Client: My target is the protein-export protein SecB: MSENETPVENAEQEANQQPQAGFAMEKVYVKDASFESPNSPIVFTKAWQPKVKMDLNTKHTVIESEVHEVAVTITLTVSVEDMTAYIVEVQQAGIFRIVGLEGVQYHHAVGAVCPNLLFPYLRESIDNIVVKGGFQPVMLAPINFDAMFAQAMAKKQQQEQEAASAEAAESTVQ
My starting antibody Fv is: VH: EVQLVESGGGLVQPGGSLRLSCAASGFDVEVDFIHWVRQAPGKGLEWVAYIWPALLFLSYADSVKGRFTISADTSKNTAYLQMNSLRAEDTAVYYCAREDDIDYTGLAYWGQGTLVTVSS VL: DIQMTQSPSSLSASVGDRVTITCRASQSIDNYFAWYQQKPGKAPKLLIYSADKLQSGVPSRFSGSRSGTDFTLTISSLQPEDFATYYCQQGYYTPWTFGQGTKVEIK

Backbone model:
Amino acid sequence: MSENETPVENAEQEANQQPQAGFAMEKVYVKDASFESPNSPIVFTKAWQPKVKMDLNTKHTVIESEVHEVAVTITLTVSVEDMTAYIVEVQQAGIFRIVGLEGVQYHHAVGAVCPNLLFPYLRESIDNIVVKGGFQPVMLAPINFDAMFAQAMAKKQQQEQEAASAEAAESTVQ
Amino acid sequence: EVQLVESGGGLVQPGGSLRLSCAASGFDVEVDFIHWVRQAPGKGLEWVAYIWPALLFLSYADSVKGRFTISADTSKNTAYLQMNSLRAEDTAVYYCAREDDIDYTGLAYWGQGTLVTVSS
Amino acid sequence: DIQMTQSPSSLSASVGDRVTITCRASQSIDNYFAWYQQKPGKAPKLLIYSADKLQSGVPSRFSGSRSGTDFTLTISSLQPEDFATYYCQQGYYTPWTFGQGTKVEIK
Repeated sequence: MSENETPVENAEQEANQQPQAGFAMEKVYVKDASFESPNSPIVFTKAWQPKVKMDLNTKHTVIESEVHEVAVTITLTVSVEDMTAYIVEVQQAGIFRIVGLEGVQYHHAVGAVCPNLLFPYLRESIDNIVVKGGFQPVMLAPINFDAMFAQAMAKKQQQEQEAASAEAAESTVQ
Repeated sequence: EVQLVESGGGLVQPGGSLRLSCAASGFDVEVDFIHWVRQAPGKGLEWVAYIWPALLFLSYADSVKGRFTISADTSKNTAYLQMNSLRAEDTAVYYCAREDDIDYTGLAYWGQGTLVTVSS
Repeated sequence: DIQMTQSPSSLSASVGDRVTITCRASQSIDNYFAWYQQKPGKAPKLLIYSADKLQSGVPSRFSGSRSGTDFTLTISSLQPEDFATYYCQQGYYTPWTFGQGTKVEIK
């Protein structure tokens, strides 16, 4: 008879059956980076009044049931006087362990929390590359992925309420 | 009334490219997930990719990574699937579908599909 | 990837029969699960969402249930329009995955 037996401790843990929620960033890396300055050196003679076009996306890949890659890609196309100064693209990725999150909490984790954690690395990488290209750093404004998530959820809720109201009105007419 | 209409399918040689469109009406694609699901002739359903345009959030099946690109133009209320480096095994009917509730599982809204045939 | 093992792969039944189709997930997926019906040349039609909830416009003879990682679609009294292929699907993690399908044929 054993008082500190693993079977008793294991039975209590198994009987609990509640998933333990967990979230950890296990690795951060640049997955892809590119820079081109197609109009150097002529572009350096122009007055620096840049127009900046930013494209952003987040790519999510499940590697194993608890192991996720989230990669944020920003592409900046910067022009002066209708001439392209540079195009820079960085894909900043991380490996995240995500356990016990489902539904809205899961989507918030991968869609907002992960990108928020990666964005400072991405911003720094973009500015470093741009400076090496001979241009002033962009100093991207913070992107609040939590606010983007909250706004998306609010718009979605409004759309659902409008659809429910239209459906109810349609049924009443009949 | 929610509608999804696929277009852009056709016959293409291996290594070629096609762009599929999913024109949506009756809802705003920005706030929902738009999925592509394909079905090879006589076979089952295979999920390909999705996009959540509001967060520019997307994911791909391993079988299409690096070859396919999903995108959306919210001003046209349309999602796209750019298919490059096409292979014979990409031959399928391609459906777009709407996921309208992230708390619930089920694609209630499907287009009628567009056929892509990849053969020499 | 989460594997969805569907059985049987086909069955023959008569009008009025009670039909049961099962699907097993390779891991816990909670209720992030759906059943679809597909007829030849048509898009899939959602029958059951979130494991056990009947989609609007679907006849009440269809029902879904869950026990752990085992999911069941039941047709209480098969009708002529129910001869089709049925697919299960998990939506817990990407890639979303479908079962291989169950073809329900007239006996």
How does it sit?

Consultant: All structures and binding effects here come from prediction, not laboratory measurement. Numbering is sequential along each chain; binder residues carry VH or VL, and the rest are SecB's.

CDR-H2 runs along a SecB strand, with VH L56 and VH L58 making backbone hydrogen bonds to T58 and H60. VH W52, VH L55 and VH I102 cover a largely hydrophobic helical surface including V104, M148, F149 and M153. VH E30 and VH D32 form salt bridges with K155 and K156, while VL tyrosines reach V62, E102 and Y106. Each step is compared with the reference, the best design so far.

Client: Which direction does binding move with VH D28V plus VL Y93F?

Consultant: Sharply downward, in the prediction. In the reference, VH D28's backbone bonds to Q159, and VL Y93 lies against V62, S65, H68 and Y106. The variant loses a charge and a hydroxyl, but has no reliable pose to show which matters.

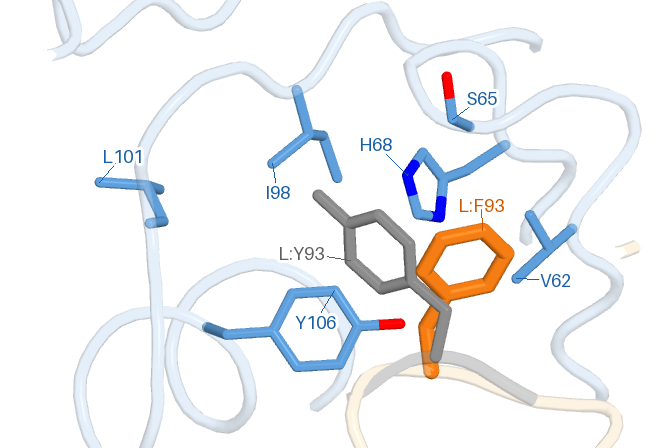
VL Y93F overlaid on the earlier pose near V62, S65, H68 and Y106, with the old side chain gray, the new orange and the target blue. These views use one predicted model apiece and draw its polar contacts as dashes; the description keeps to bonds found in a majority of the models.

Client: Compared with the reference, does VH V31T with VH D103M improve binding?

Consultant: No, predicted binding declines steeply. Threonine adds polarity where VH V31 rests on K155 and K156, and methionine cannot replicate VH D103's hydrogen bond to the V104 backbone. Either could hurt, but the variant's placement is too uncertain to say.

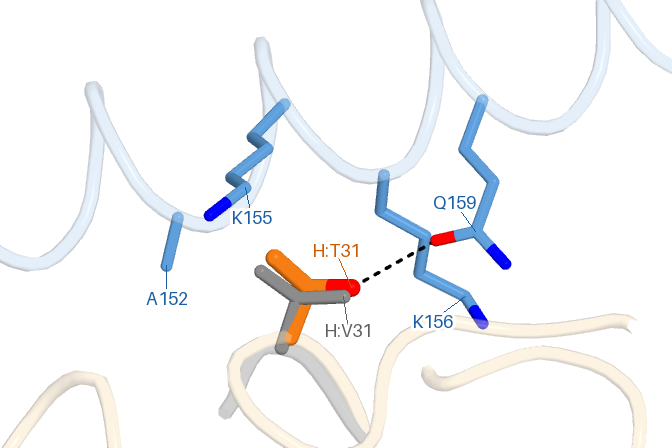
VH V31T beside A152, K155, K156 and Q159.

Client: Does VH L55M bind more tightly?

Consultant: Yes, it is predicted to. This CDR-H2 position keeps M148 and F149 and adds F145. The longer, flexible methionine probably reaches further into that hydrophobic patch. This becomes the reference.

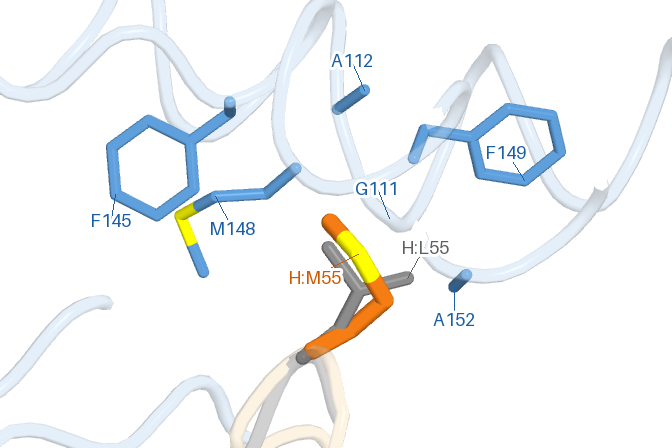
VH L55M among F145, M148 and F149.

Client: Does VH F33T with VL Y93R leave binding intact?

Consultant: No, it badly impairs modelled binding. VH F33 only grazes H107 in the reference, whereas VL Y93 contacts V62, S65 and Y106 and now bonds to the S65 backbone. Losing both rings may remove support, though no dependable pose emerges.

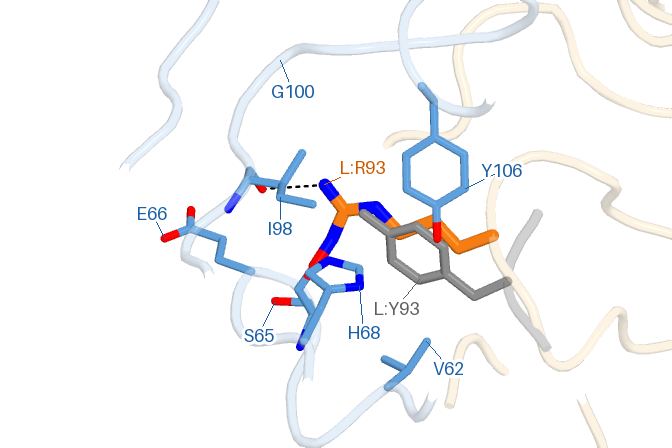
VL Y93R near V62, S65, H68 and Y106.

Client: Summarise the consequence of VH D101F with VH D103Q.

Consultant: Greatly reduced predicted binding. In CDR-H3, phenylalanine removes a negative charge near E160, meets F149, M153 and K156, and makes a backbone bond to H107. But glutamine loses the V104 bond, and VH D32 lets go of Q159. New hydrophobic contacts apparently cannot offset the disruption.

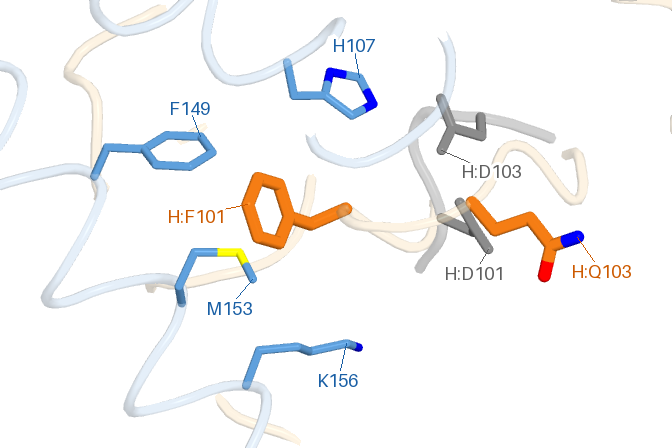
VH D101F and VH D103Q with H107, F149, M153 and K156, the old binder overlaid on the new pose.

Client: Which way does binding go with VH L56K and VH D103M?

Consultant: Far downward, as computed. Lysine retains the contact with SecB's L56 and the backbone bond to T58, but puts charge beside a hydrophobic residue. Methionine touches V104 without hydrogen bonding. Every tested replacement of VH D103 fares badly, though always with a partner swap.

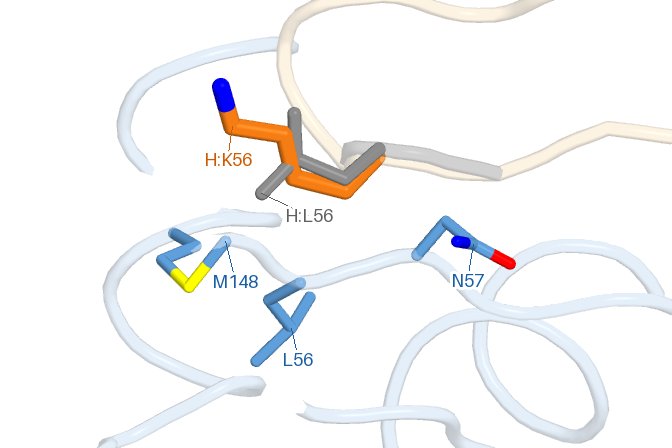
VH L56K near SecB's L56, N57 and M148.

Client: Is binding improved by VH F33Q with VL Y92L?

Consultant: No, a large decline is predicted. Both original rings touch SecB only lightly; glutamine drifts from H107, while leucine settles against Y106. Hydrogen bonds to H60, T61 and K156 disappear elsewhere, despite a new one from VL T94 to H60. Perhaps one or both rings brace neighbouring loops.

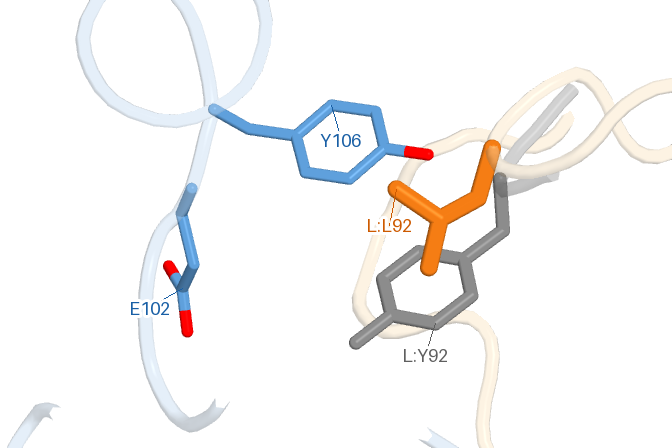
VL Y92L beside E102 and Y106.

Client: Does VH A54V with VL Y32L bind more tightly?

Consultant: No, much less tightly in the model. Valine touches A152 just as alanine does. Leucine, however, gives up VL Y32's packing on E102 and G103 and its bond to the G103 backbone. That is the likelier cost, although bonds to H60 and T61 also go.

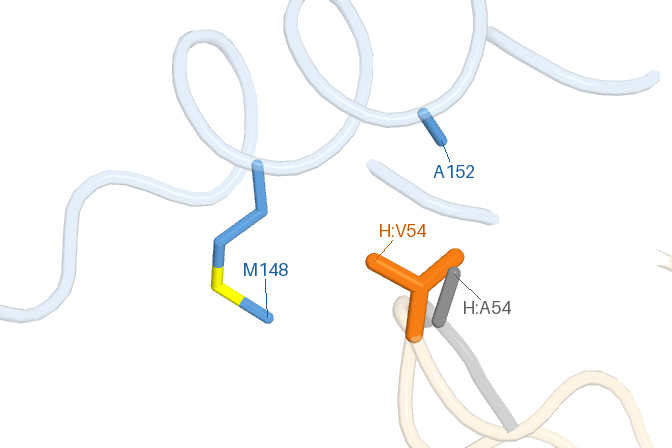
VH A54V next to M148 and A152.

Client: Does VH I102L leave binding intact?

Consultant: Yes, predicted binding is essentially untouched. Leucine meets the same V104, H107 and M153, so this site seems to accept either branching pattern. The reference stays.

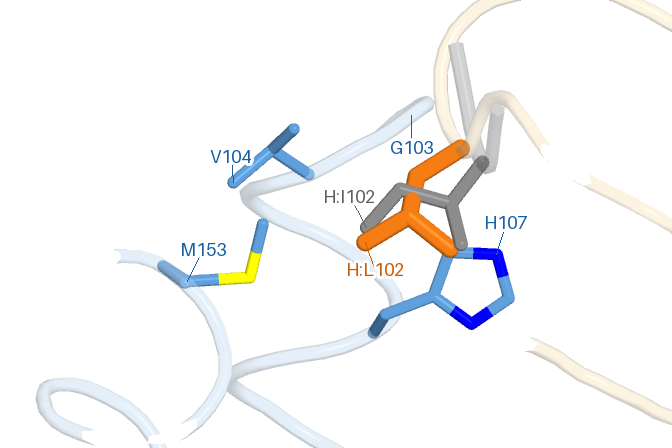
VH I102L against V104, H107 and M153.

Client: Sum up the effect of VL Y32P with VL Y93W.

Consultant: Reduced binding is expected. Proline abandons E102 and G103. Tryptophan touches V62 and H68 but loses Y106 and the S65 bond. Each tyrosine offers a ring with a hydroxyl, a combination neither replacement supplies.

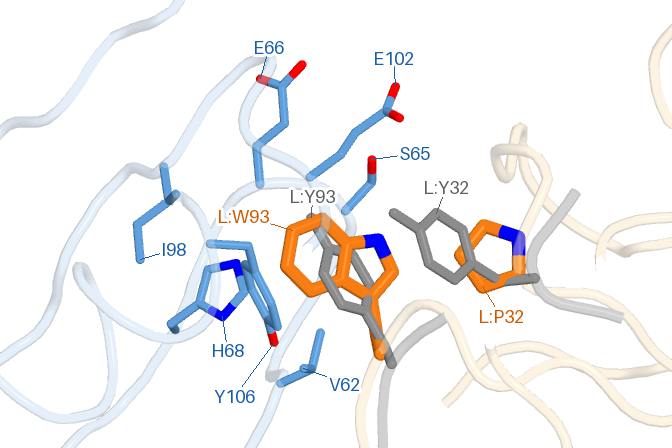
VL Y93W and VL Y32P with V62, H68, E102 and Y106.

Client: Where does binding move with VH L56F plus VH I102L?

Consultant: Upward, by prediction. Phenylalanine keeps SecB's L56 and the T58 backbone bond while also reaching M148. VH I102L preserves its contacts and is neutral alone, so the larger ring probably supplies the gain. Both swaps enter the reference.

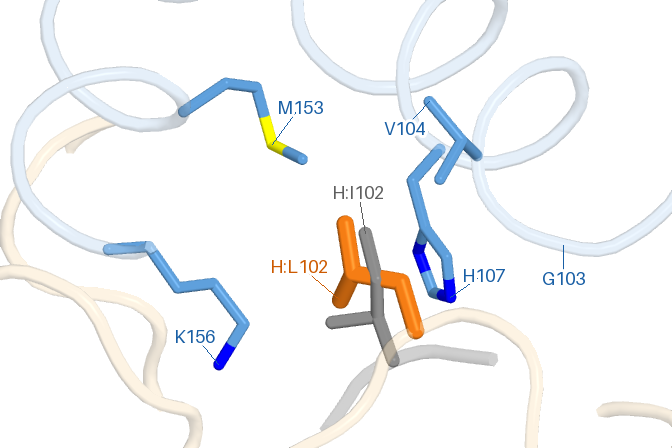
VH I102L beside V104, H107 and M153.

Client: Against that reference, does VH F57L with VL D30K improve binding?

Consultant: Yes, predicted binding improves. In CDR-L1, lysine turns a like-charge encounter with E102 into a salt bridge. The smaller leucine keeps T58 and V110 but releases H60 and G111. Charge pairing is the more obvious explanation, though neither swap is tested alone. Both carry forward.

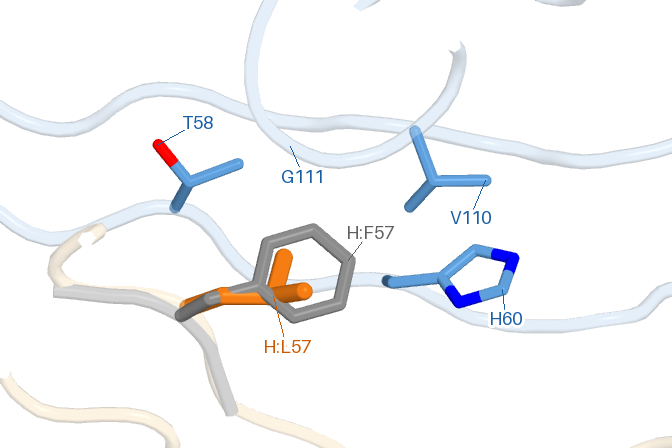
VH F57L near T58, H60, V110 and G111.

Client: Does VH F56Y with VH L58M bind more tightly?

Consultant: No, about as tightly in the model. Tyrosine keeps SecB's L56 and M148, while methionine keeps N57 but loses K59. The backbone bonds to T58 and H60 survive, which may explain the tolerance. The reference stands.

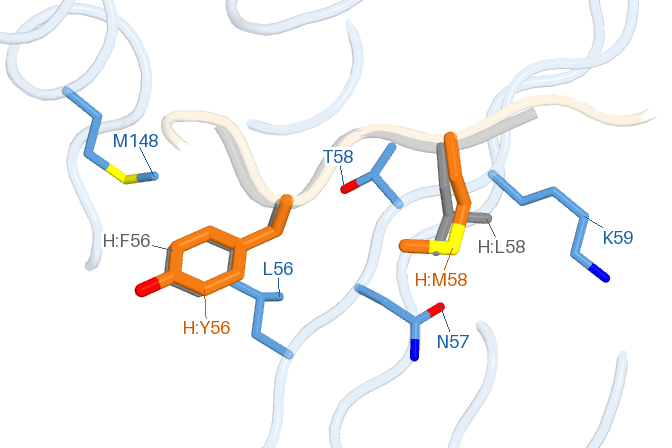
VH L58M and VH F56Y along SecB's L56, N57, T58, K59 and M148.

Client: Is binding intact after VH D28E and VH L102M?

Consultant: Yes, essentially unchanged in the prediction. The bond to Q159 uses the binder's backbone, so glutamate preserves it, and methionine offers similar hydrophobic bulk to V104, H107 and M153. Neither is adopted.

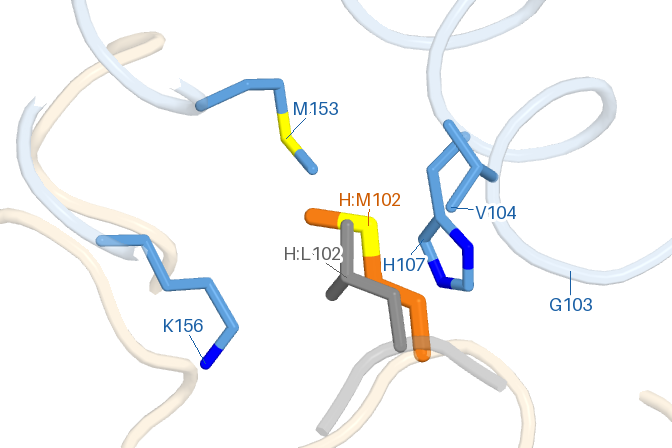
VH L102M against V104, H107 and M153.

Client: Summarise what VH F27Y with VL Q27R does.

Consultant: Predicted binding is about unaltered. Both sit at the rim: the VH ring brushes Q159 either way, and the VL side chain's faint contact shifts from S65 to I63. Bonds to Q159 and H60 drop out elsewhere without evident cost, which the contacts don't explain. The reference holds.

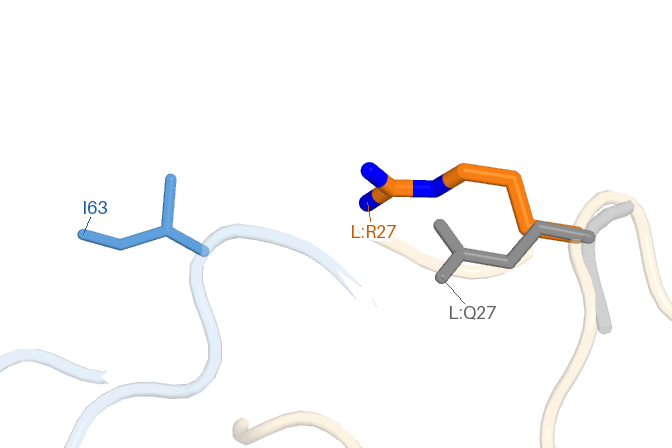
VL Q27R near I63, the old binder overlaid on the new pose.

Client: Which direction does binding take with VH L102Q and VL Y93S?

Consultant: Steeply downward, as modelled. Polar glutamine leaves V104, H107 and M153, and little serine retains only V62. Hydrogen bonds to V104, K156 and Q159 also vanish. Stripping two well-packed side chains probably outweighs a new salt bridge from VH D101 to K156.

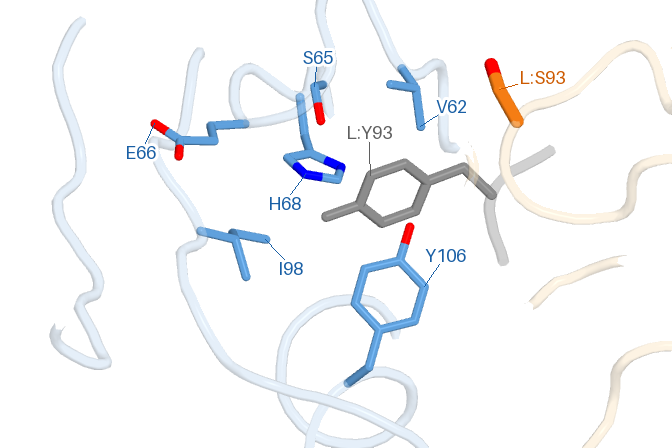
VL Y93S near V62, S65, H68 and Y106.

Client: Which design is best overall?

Consultant: The one combining VH L55M, VH L56F, VH F57L, VH I102L and VL D30K. It is predicted to bind far better than the start, with a confidently modelled interface. Its sequence is: VH: EVQLVESGGGLVQPGGSLRLSCAASGFDVEVDFIHWVRQAPGKGLEWVAYIWPAMFLLSYADSVKGRFTISADTSKNTAYLQMNSLRAEDTAVYYCAREDDLDYTGLAYWGQGTLVTVSS VL: DIQMTQSPSSLSASVGDRVTITCRASQSIKNYFAWYQQKPGKAPKLLIYSADKLQSGVPSRFSGSRSGTDFTLTISSLQPEDFATYYCQQGYYTPWTFGQGTKVEIK

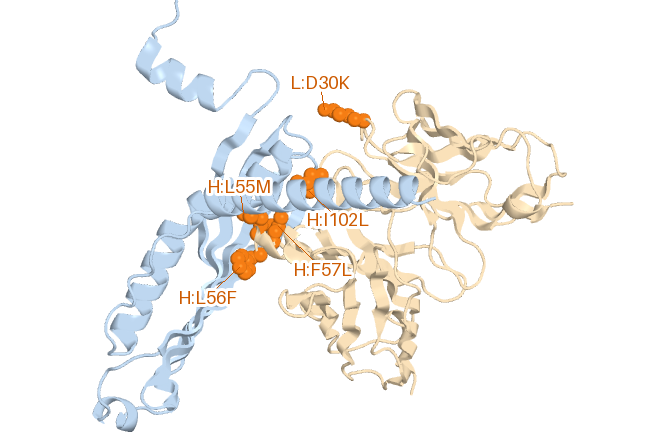
The final complex, with SecB pale blue, the binder pale orange and side chains that differ from the start as orange spheres.

Client: What does SecB want from a binder?

Consultant: The predictions favor a CDR-H2 backbone paired with T58 and H60, flanked by hydrophobic side chains: methionine at VH 55 for F145, M148 and F149, and an aromatic ring at VH 56 for SecB's L56 and M148. VH W52 stays against this helical surface, and VH 102 accepts isoleucine, leucine or methionine.

Around that core, they favor acidic VH E30 and VH D32 facing K155 and K156, lysine at VL 30 facing E102, aspartate at VH 103, and tyrosines at VL 32 and VL 93.

They disfavor replacing those last three, removing the VH F33 ring, putting lysine at VH 56, or making VH 102 polar. These warnings all come from paired swaps, so individual blame remains uncertain.